Client: The target is the FidL-like membrane protein from Erwinia: MIVAVALTAFIGHWVVWRERIVPFKCTFFTHYDFGKNQSDLTFSVTQDMRFYSKESGYVIFNGKVTINGETKKLNRSLLLSDGVFLQGKTISYHIKDMKKSILDDTPDNVFKMLLGEYTFNPETFQIDIFPLDKKSYIVGGPYSFTSSCIRY

The starting binder is: EILFNLSIRDKEKYEELEKYFEEEMEKYKDLIKEGLISVHFHTKEDNGLFIIVVLAKDSVPESVTDRIRELFEKTAEENPDAEARIYDTRPLLQ

A model of the two together, with the target as the first chain:
Amino acid sequence: MIVAVALTAFIGHWVVWRERIVPFKCTFFTHYDFGKNQSDLTFSVTQDMRFYSKESGYVIFNGKVTINGETKKLNRSLLLSDGVFLQGKTISYHIKDMKKSILDDTPDNVFKMLLGEYTFNPETFQIDIFPLDKKSYIVGGPYSFTSSCIRY
Amino acid sequence: EILFNLSIRDKEKYEELEKYFEEEMEKYKDLIKEGLISVHFHTKEDNGLFIIVVLAKDSVPESVTDRIRELFEKTAEENPDAEARIYDTRPLLQ
Repeated sequence: MIVAVALTAFIGHWVVWRERIVPFKCTFFTHYDFGKNQSDLTFSVTQDMRFYSKESGYVIFNGKVTINGETKKLNRSLLLSDGVFLQGKTISYHIKDMKKSILDDTPDNVFKMLLGEYTFNPETFQIDIFPLDKKSYIVGGPYSFTSSCIRY
Repeated sequence: EILFNLSIRDKEKYEELEKYFEEEMEKYKDLIKEGLISVHFHTKEDNGLFIIVVLAKDSVPESVTDRIRELFEKTAEENPDAEARIYDTRPLLQ
């Protein structure tokens, strides 16, 4: 009786938590400094993350990139599909498409450095979502937590 | 907020660093009690990473966040398997 009740509660908690991860939407701003010493590569970007379901997500990057003193505009989006729930509170999506605004003049290879914060396997976007309290979370990729945010 | 991350793959080193960071962060216990600083010990199991995270809210004095930055950066320098990643999420960066 006690073992069966405990096991059921554990399984139920795990199932409910996985089901409640999506939909998850969060917007945050982050400054990334990839340069040390004479390198000058920084990102100042707002990231609007919209994970509608296991199957579908969307991320918007909007801001600026400074490359060796020159400022470029970053305005592009990723279409995410075929998500897999991994251990913990991690979702790994396939990056189905990337679309650039006509105003985006950031080179793709430079954007890939920012995207590397979320890429563990090629062509994937891996997001780890860790709760702090009822509505507050920290989010990040496979290597770190990049921001806190309020789920909307 | 500023998020301070230290990641490492060696479990024994992580356990040593966990105790070390718990001791070092005692200096800021009042700020932690107020909810202005928080400390989290986390595992990213799919990547085989152990992570120490400190969050510092915007109201935390710069002298404090500078000392925490030094703690993370020095620890990463002294431990070749460790990496520090520090993220500033304040809307207007300088």

Consultant: All structures and binding effects discussed here are predicted, not measured.

Client: Should I expect Asp46Tyr in the binder to leave binding intact, or change it?

Consultant: Leave it intact, by prediction. In this loop, aspartate rests against target Leu86. Tyrosine instead meets target Thr90, Gln126 and Pro142 and hydrogen-bonds to Asp128. The trade seems even, so the starting design remains the current lead.

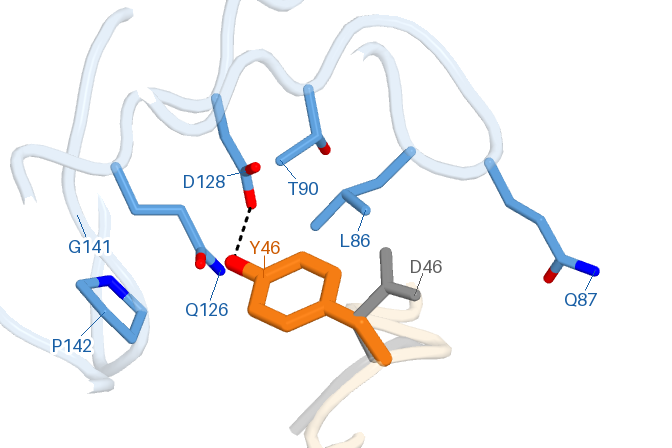
Asp46Tyr, with the old side chain gray, the new one orange, and target residues including Leu86, Gln126 and Asp128 blue. Throughout, dashed lines are the polar contacts of just the one model drawn; the discussion ignores those that don't recur across predictions.

Client: I'd welcome your opinion on whether Leu3Tyr pushes affinity up or down.

Consultant: Down, and sharply, in the prediction. Leu3, on the binder's first strand, lies along target Phe145, Thr146 and Ser147. Tyrosine reaches target Ile138 and hydrogen-bonds to the Ser148 backbone, but leaves Phe145, while binder Leu55 loses target Ile138. The larger ring may fit this hydrophobic patch poorly.

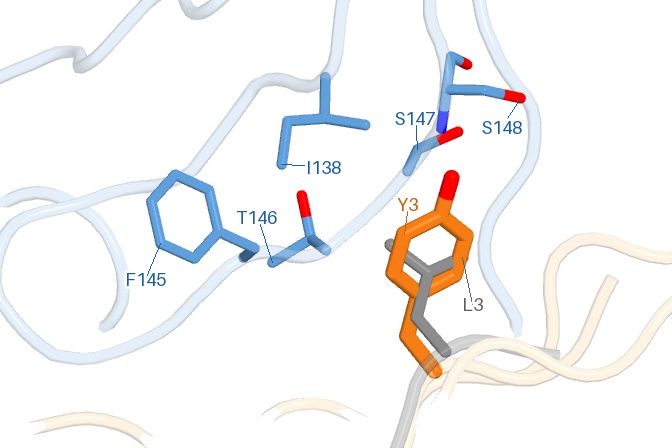
Leu3Tyr beside target Ile138 and Phe145 through Ser148.

Client: How does Ser7Trp change affinity for the target?

Consultant: It is predicted to lower it greatly. Serine only grazes target Tyr143. Tryptophan presses against it, but binder Lys44 loses that ring and binder Leu55 loses target Ile138. Bulk here probably disturbs the surrounding fit.

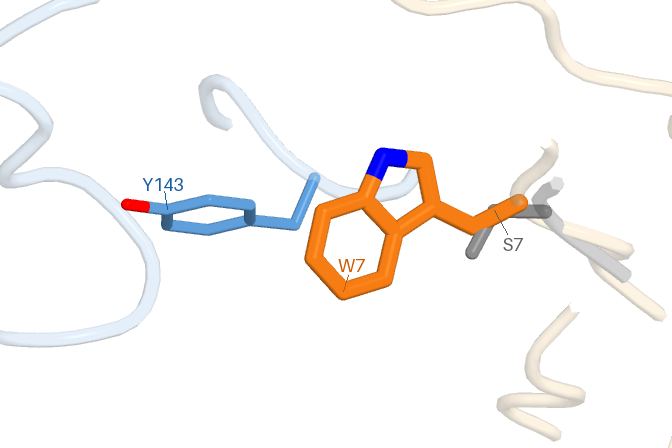
Ser7Trp next to target Tyr143.

Client: Would Ile51Leu leave binding as it is, or change it?

Consultant: Change it for the better, the prediction says. On the binder's third strand, isoleucine just brushes target Tyr143 and Ser144, whereas leucine settles against Ser144 and Phe145. Moving the branch outward along the side chain apparently suits that aromatic surface. This mutant becomes the current lead.

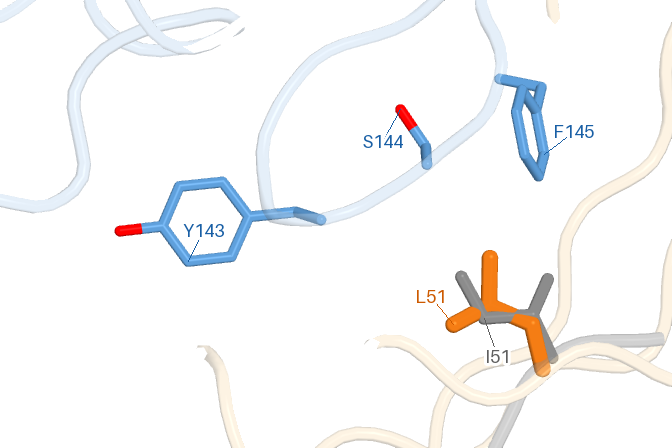
Ile51Leu with target Tyr143, Ser144 and Phe145.

Client: Does Tyr87Met push affinity up or down, in your opinion?

Consultant: Far down, as modelled. Tyr87, on the binder's fourth strand, nestles among target Thr30, Tyr32, Phe145 and Thr146 and hydrogen-bonds to Glu117 and Ser144. Methionine keeps only Tyr32 and Thr146 of these. Losing the broad ring and losing its hydroxyl probably both matter.

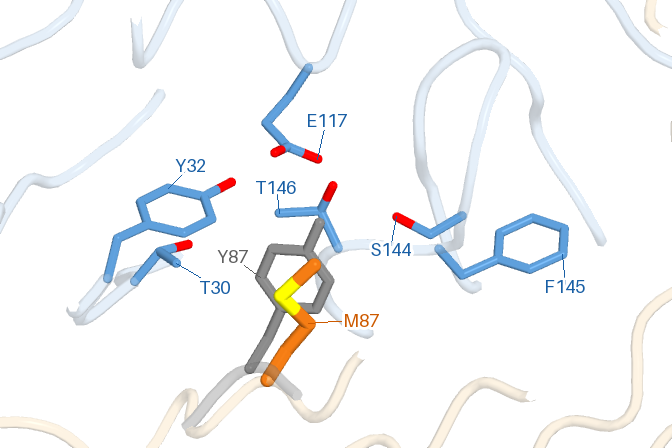
Tyr87Met among target Thr30, Tyr32, Glu117 and Ser144 through Thr146.

Client: What does Leu51Asn do to affinity?

Consultant: It lowers predicted affinity substantially. Asparagine still touches target Phe145 but loses Ser144, and the hydrogen bond from binder His42 to target Asp128 disappears. A polar amide is probably a poor substitute for leucine against a phenyl ring.

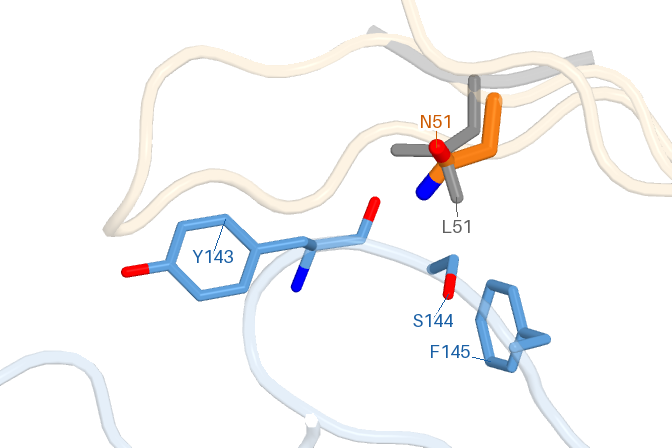
Leu51Asn facing target Tyr143, Ser144 and Phe145.

Client: Should I expect binding to stay the same with Arg85Lys, or change?

Consultant: Expect a change for the better. Both side chains form a salt bridge from the binder's fourth strand to target Glu117, but lysine gives up target Tyr143 and Ser144. Meanwhile, binder Leu3, His40 and Lys44 gain target Ile138, Phe130 and Tyr143, respectively, though some other contacts lapse. The slimmer cation may let the sheet settle better. The current lead now carries Ile51Leu and Arg85Lys.

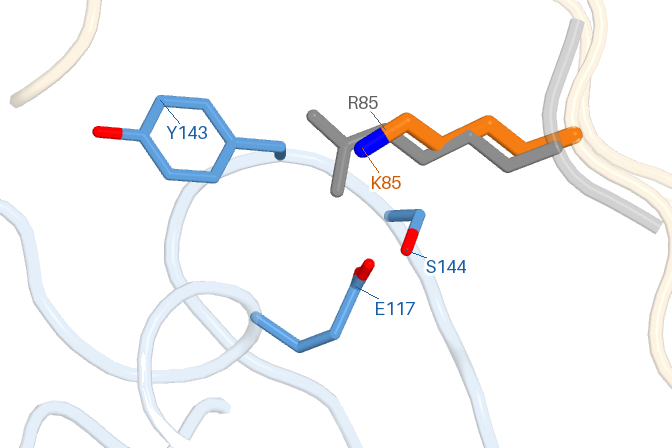
Arg85Lys with target Glu117, Tyr143 and Ser144.

Client: Which way would you say His42Phe pushes affinity?

Consultant: Down, according to the prediction. His42, on the binder's second strand, touches target Phe130 and Phe145 and hydrogen-bonds to Asp128. Phenylalanine keeps the aromatic contacts and adds target Ile138, but lacks that bond. Binder His40 also loses target Phe130 and Leu132, so disturbed packing nearby may be the cost.

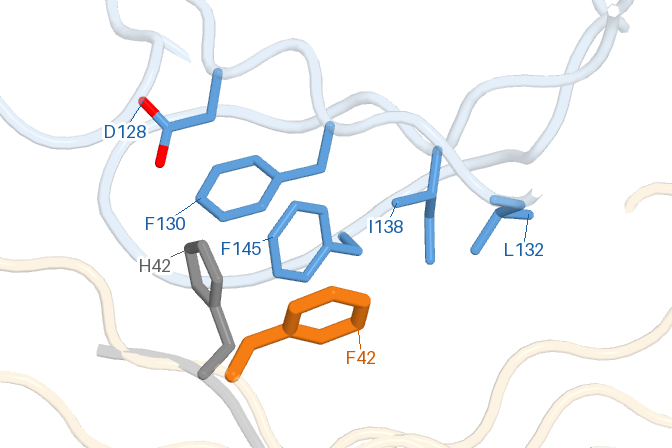
His42Phe amid target Asp128, Phe130, Leu132, Ile138 and Phe145.

Client: How does Leu51Arg change affinity?

Consultant: Computed affinity falls steeply. Arginine forms a salt bridge with target Asp128 and hydrogen-bonds to the backbone of Gly141 and Tyr143. However, leucine's contact with target Ser144 and Phe145 goes, and binder Leu3 loses target Ile138 and Phe145. The new polar links apparently cannot repay the lost hydrophobic fit.

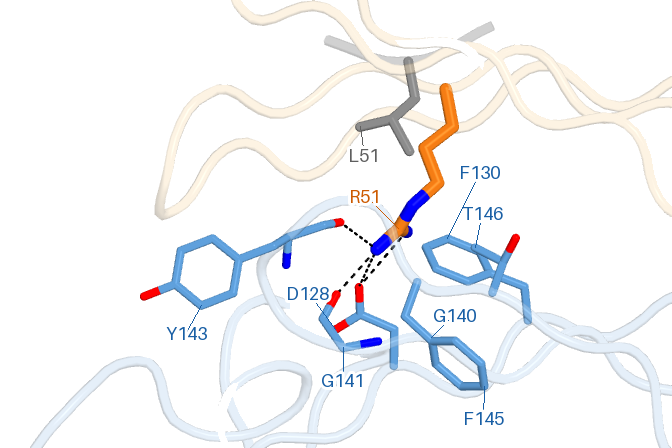
Leu51Arg near target Asp128, Gly141, Tyr143, Phe145 and Thr146.

Client: Will Gln94Ala leave binding intact, or alter it?

Consultant: Predicted binding stays about the same. The binder's terminal residue leans on target Tyr152 either way, suggesting that the amide adds little. The current lead keeps glutamine.

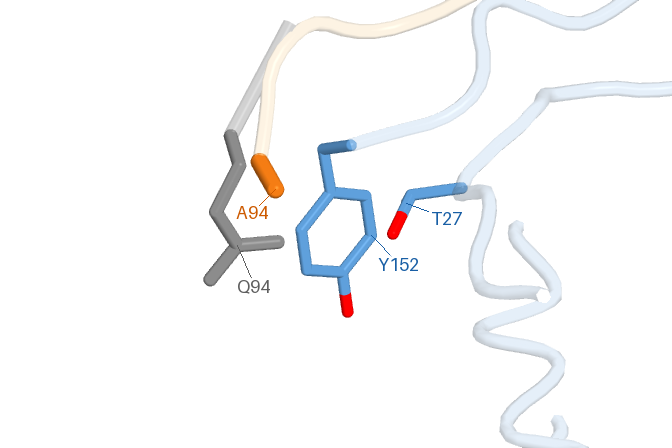
Gln94Ala with target Thr27 and Tyr152.

Client: I'd welcome your view on His42Pro: affinity up or down?

Consultant: Neither direction, it seems from the prediction. Proline stays against target Phe130 and Phe145 without bonding to Asp128, so that hydrogen bond looks dispensable. Proline usually suits strands poorly, and binder Lys85 loses its salt bridge, so the contacts don't fully explain this tolerance. The replacement is not carried forward.

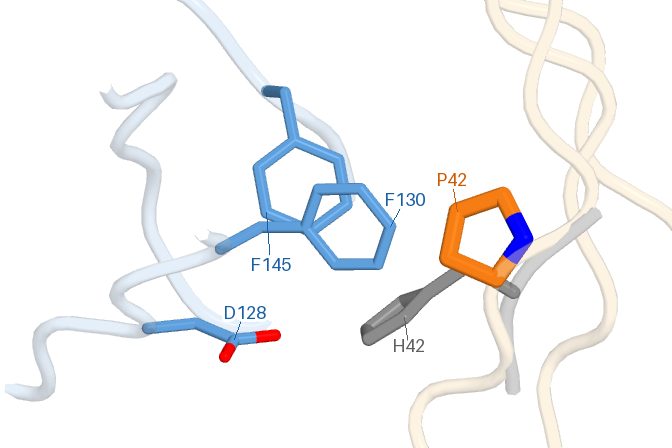
His42Pro beside target Asp128, Phe130 and Phe145.

Client: How does Ser7Ala affect affinity?

Consultant: It is expected to leave it about unchanged. Alanine, like serine, only skims target Tyr143. Taken with the tryptophan mutant, this suggests that small size matters more than the hydroxyl. Serine stays.

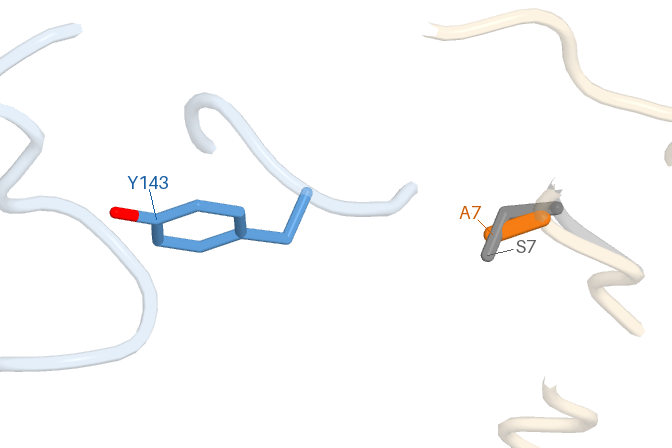
Ser7Ala alongside target Tyr143.

Client: Should I expect Lys44Ser to preserve binding, or change it?

Consultant: Expect a change, much for the worse. From the binder's second strand, lysine forms a salt bridge with target Asp128, hydrogen-bonds to the Gly141 backbone and runs along Pro142, Tyr143 and Ser144. Serine makes no lasting contact with the target, presumably lacking both the reach and the charge.

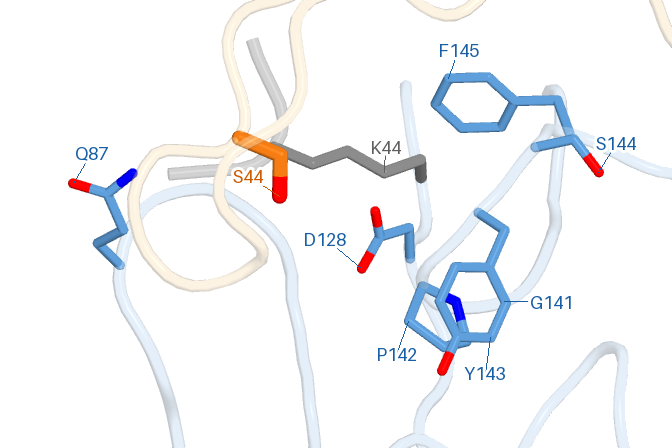
Lys44Ser with target Asp128 and Gly141 through Phe145.

Client: Would Asp46Thr move affinity up or down?

Consultant: Well down, as computed. Threonine keeps target Leu86 but exchanges aspartate's hydrogen bond to the Gln87 backbone for one to Gln126. Binder Leu3 and His40 also lose target Ile138 and Phe130. Tyrosine is tolerated in the starting design, so lost charge alone seems an unlikely cause. Branching near the backbone might strain the loop, but the contacts leave that unsettled.

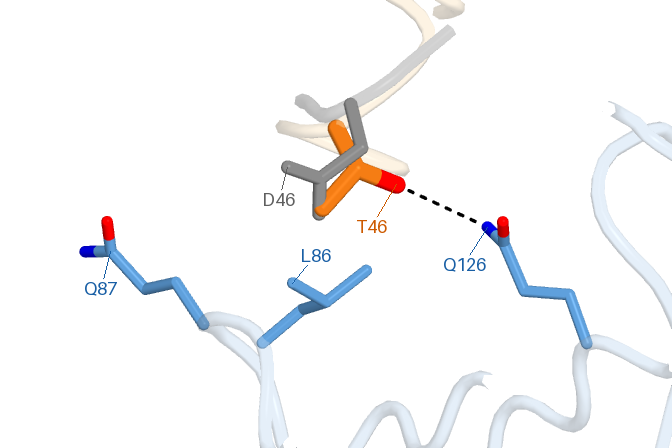
Asp46Thr near target Leu86, Gln87 and Gln126.

Client: How does His42Met change affinity for the target?

Consultant: A large drop is predicted. Like phenylalanine, methionine keeps target Phe130 and Phe145, adds Ile138 and drops the Asp128 bond. Both replacements cost binder His40 its contact with target Phe130, which proline spares. That points toward disrupted packing more than the missing bond.

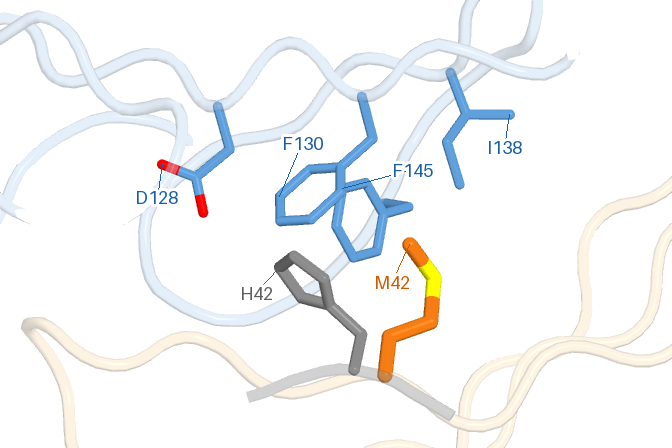
His42Met among target Asp128, Phe130, Ile138 and Phe145.

Client: Which design comes out best overall?

Consultant: The one with Ile51Leu and Arg85Lys. It is predicted to bind far better than the start, with a confidently modelled interface: EILFNLSIRDKEKYEELEKYFEEEMEKYKDLIKEGLISVHFHTKEDNGLFLIVVLAKDSVPESVTDRIRELFEKTAEENPDAEAKIYDTRPLLQ

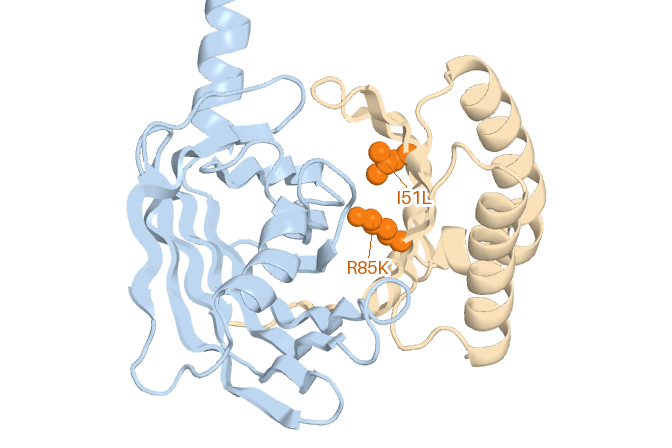
The final complex, target pale blue and binder pale orange, with binder Leu51 and Lys85 as orange spheres.

Client: What does this target want from a binder?

Consultant: The predictions favor a sheet that covers target Phe145 and its neighbors with moderately sized hydrophobic side chains, here binder Leu3, Leu51 and Val53. They favor a long cation at binder position 44 for target Asp128, tyrosine at 87 for both packing and hydrogen bonds, and lysine over arginine at 85, opposite target Glu117. Binder Asp88, Arg90 and Leu92 also pair backbones with target His31, Phe29 and Thr27, though no mutant tests that directly.

On the binder, they argue against large aromatics at 3 and 7, polar or charged residues at 51, a short side chain at 44, methionine at 87, threonine at 46, and phenylalanine or methionine at 42. Alanine is tolerated at 7 and 94. An added hydrogen bond or salt bridge seems a poor bargain when it costs the fit around target Phe145.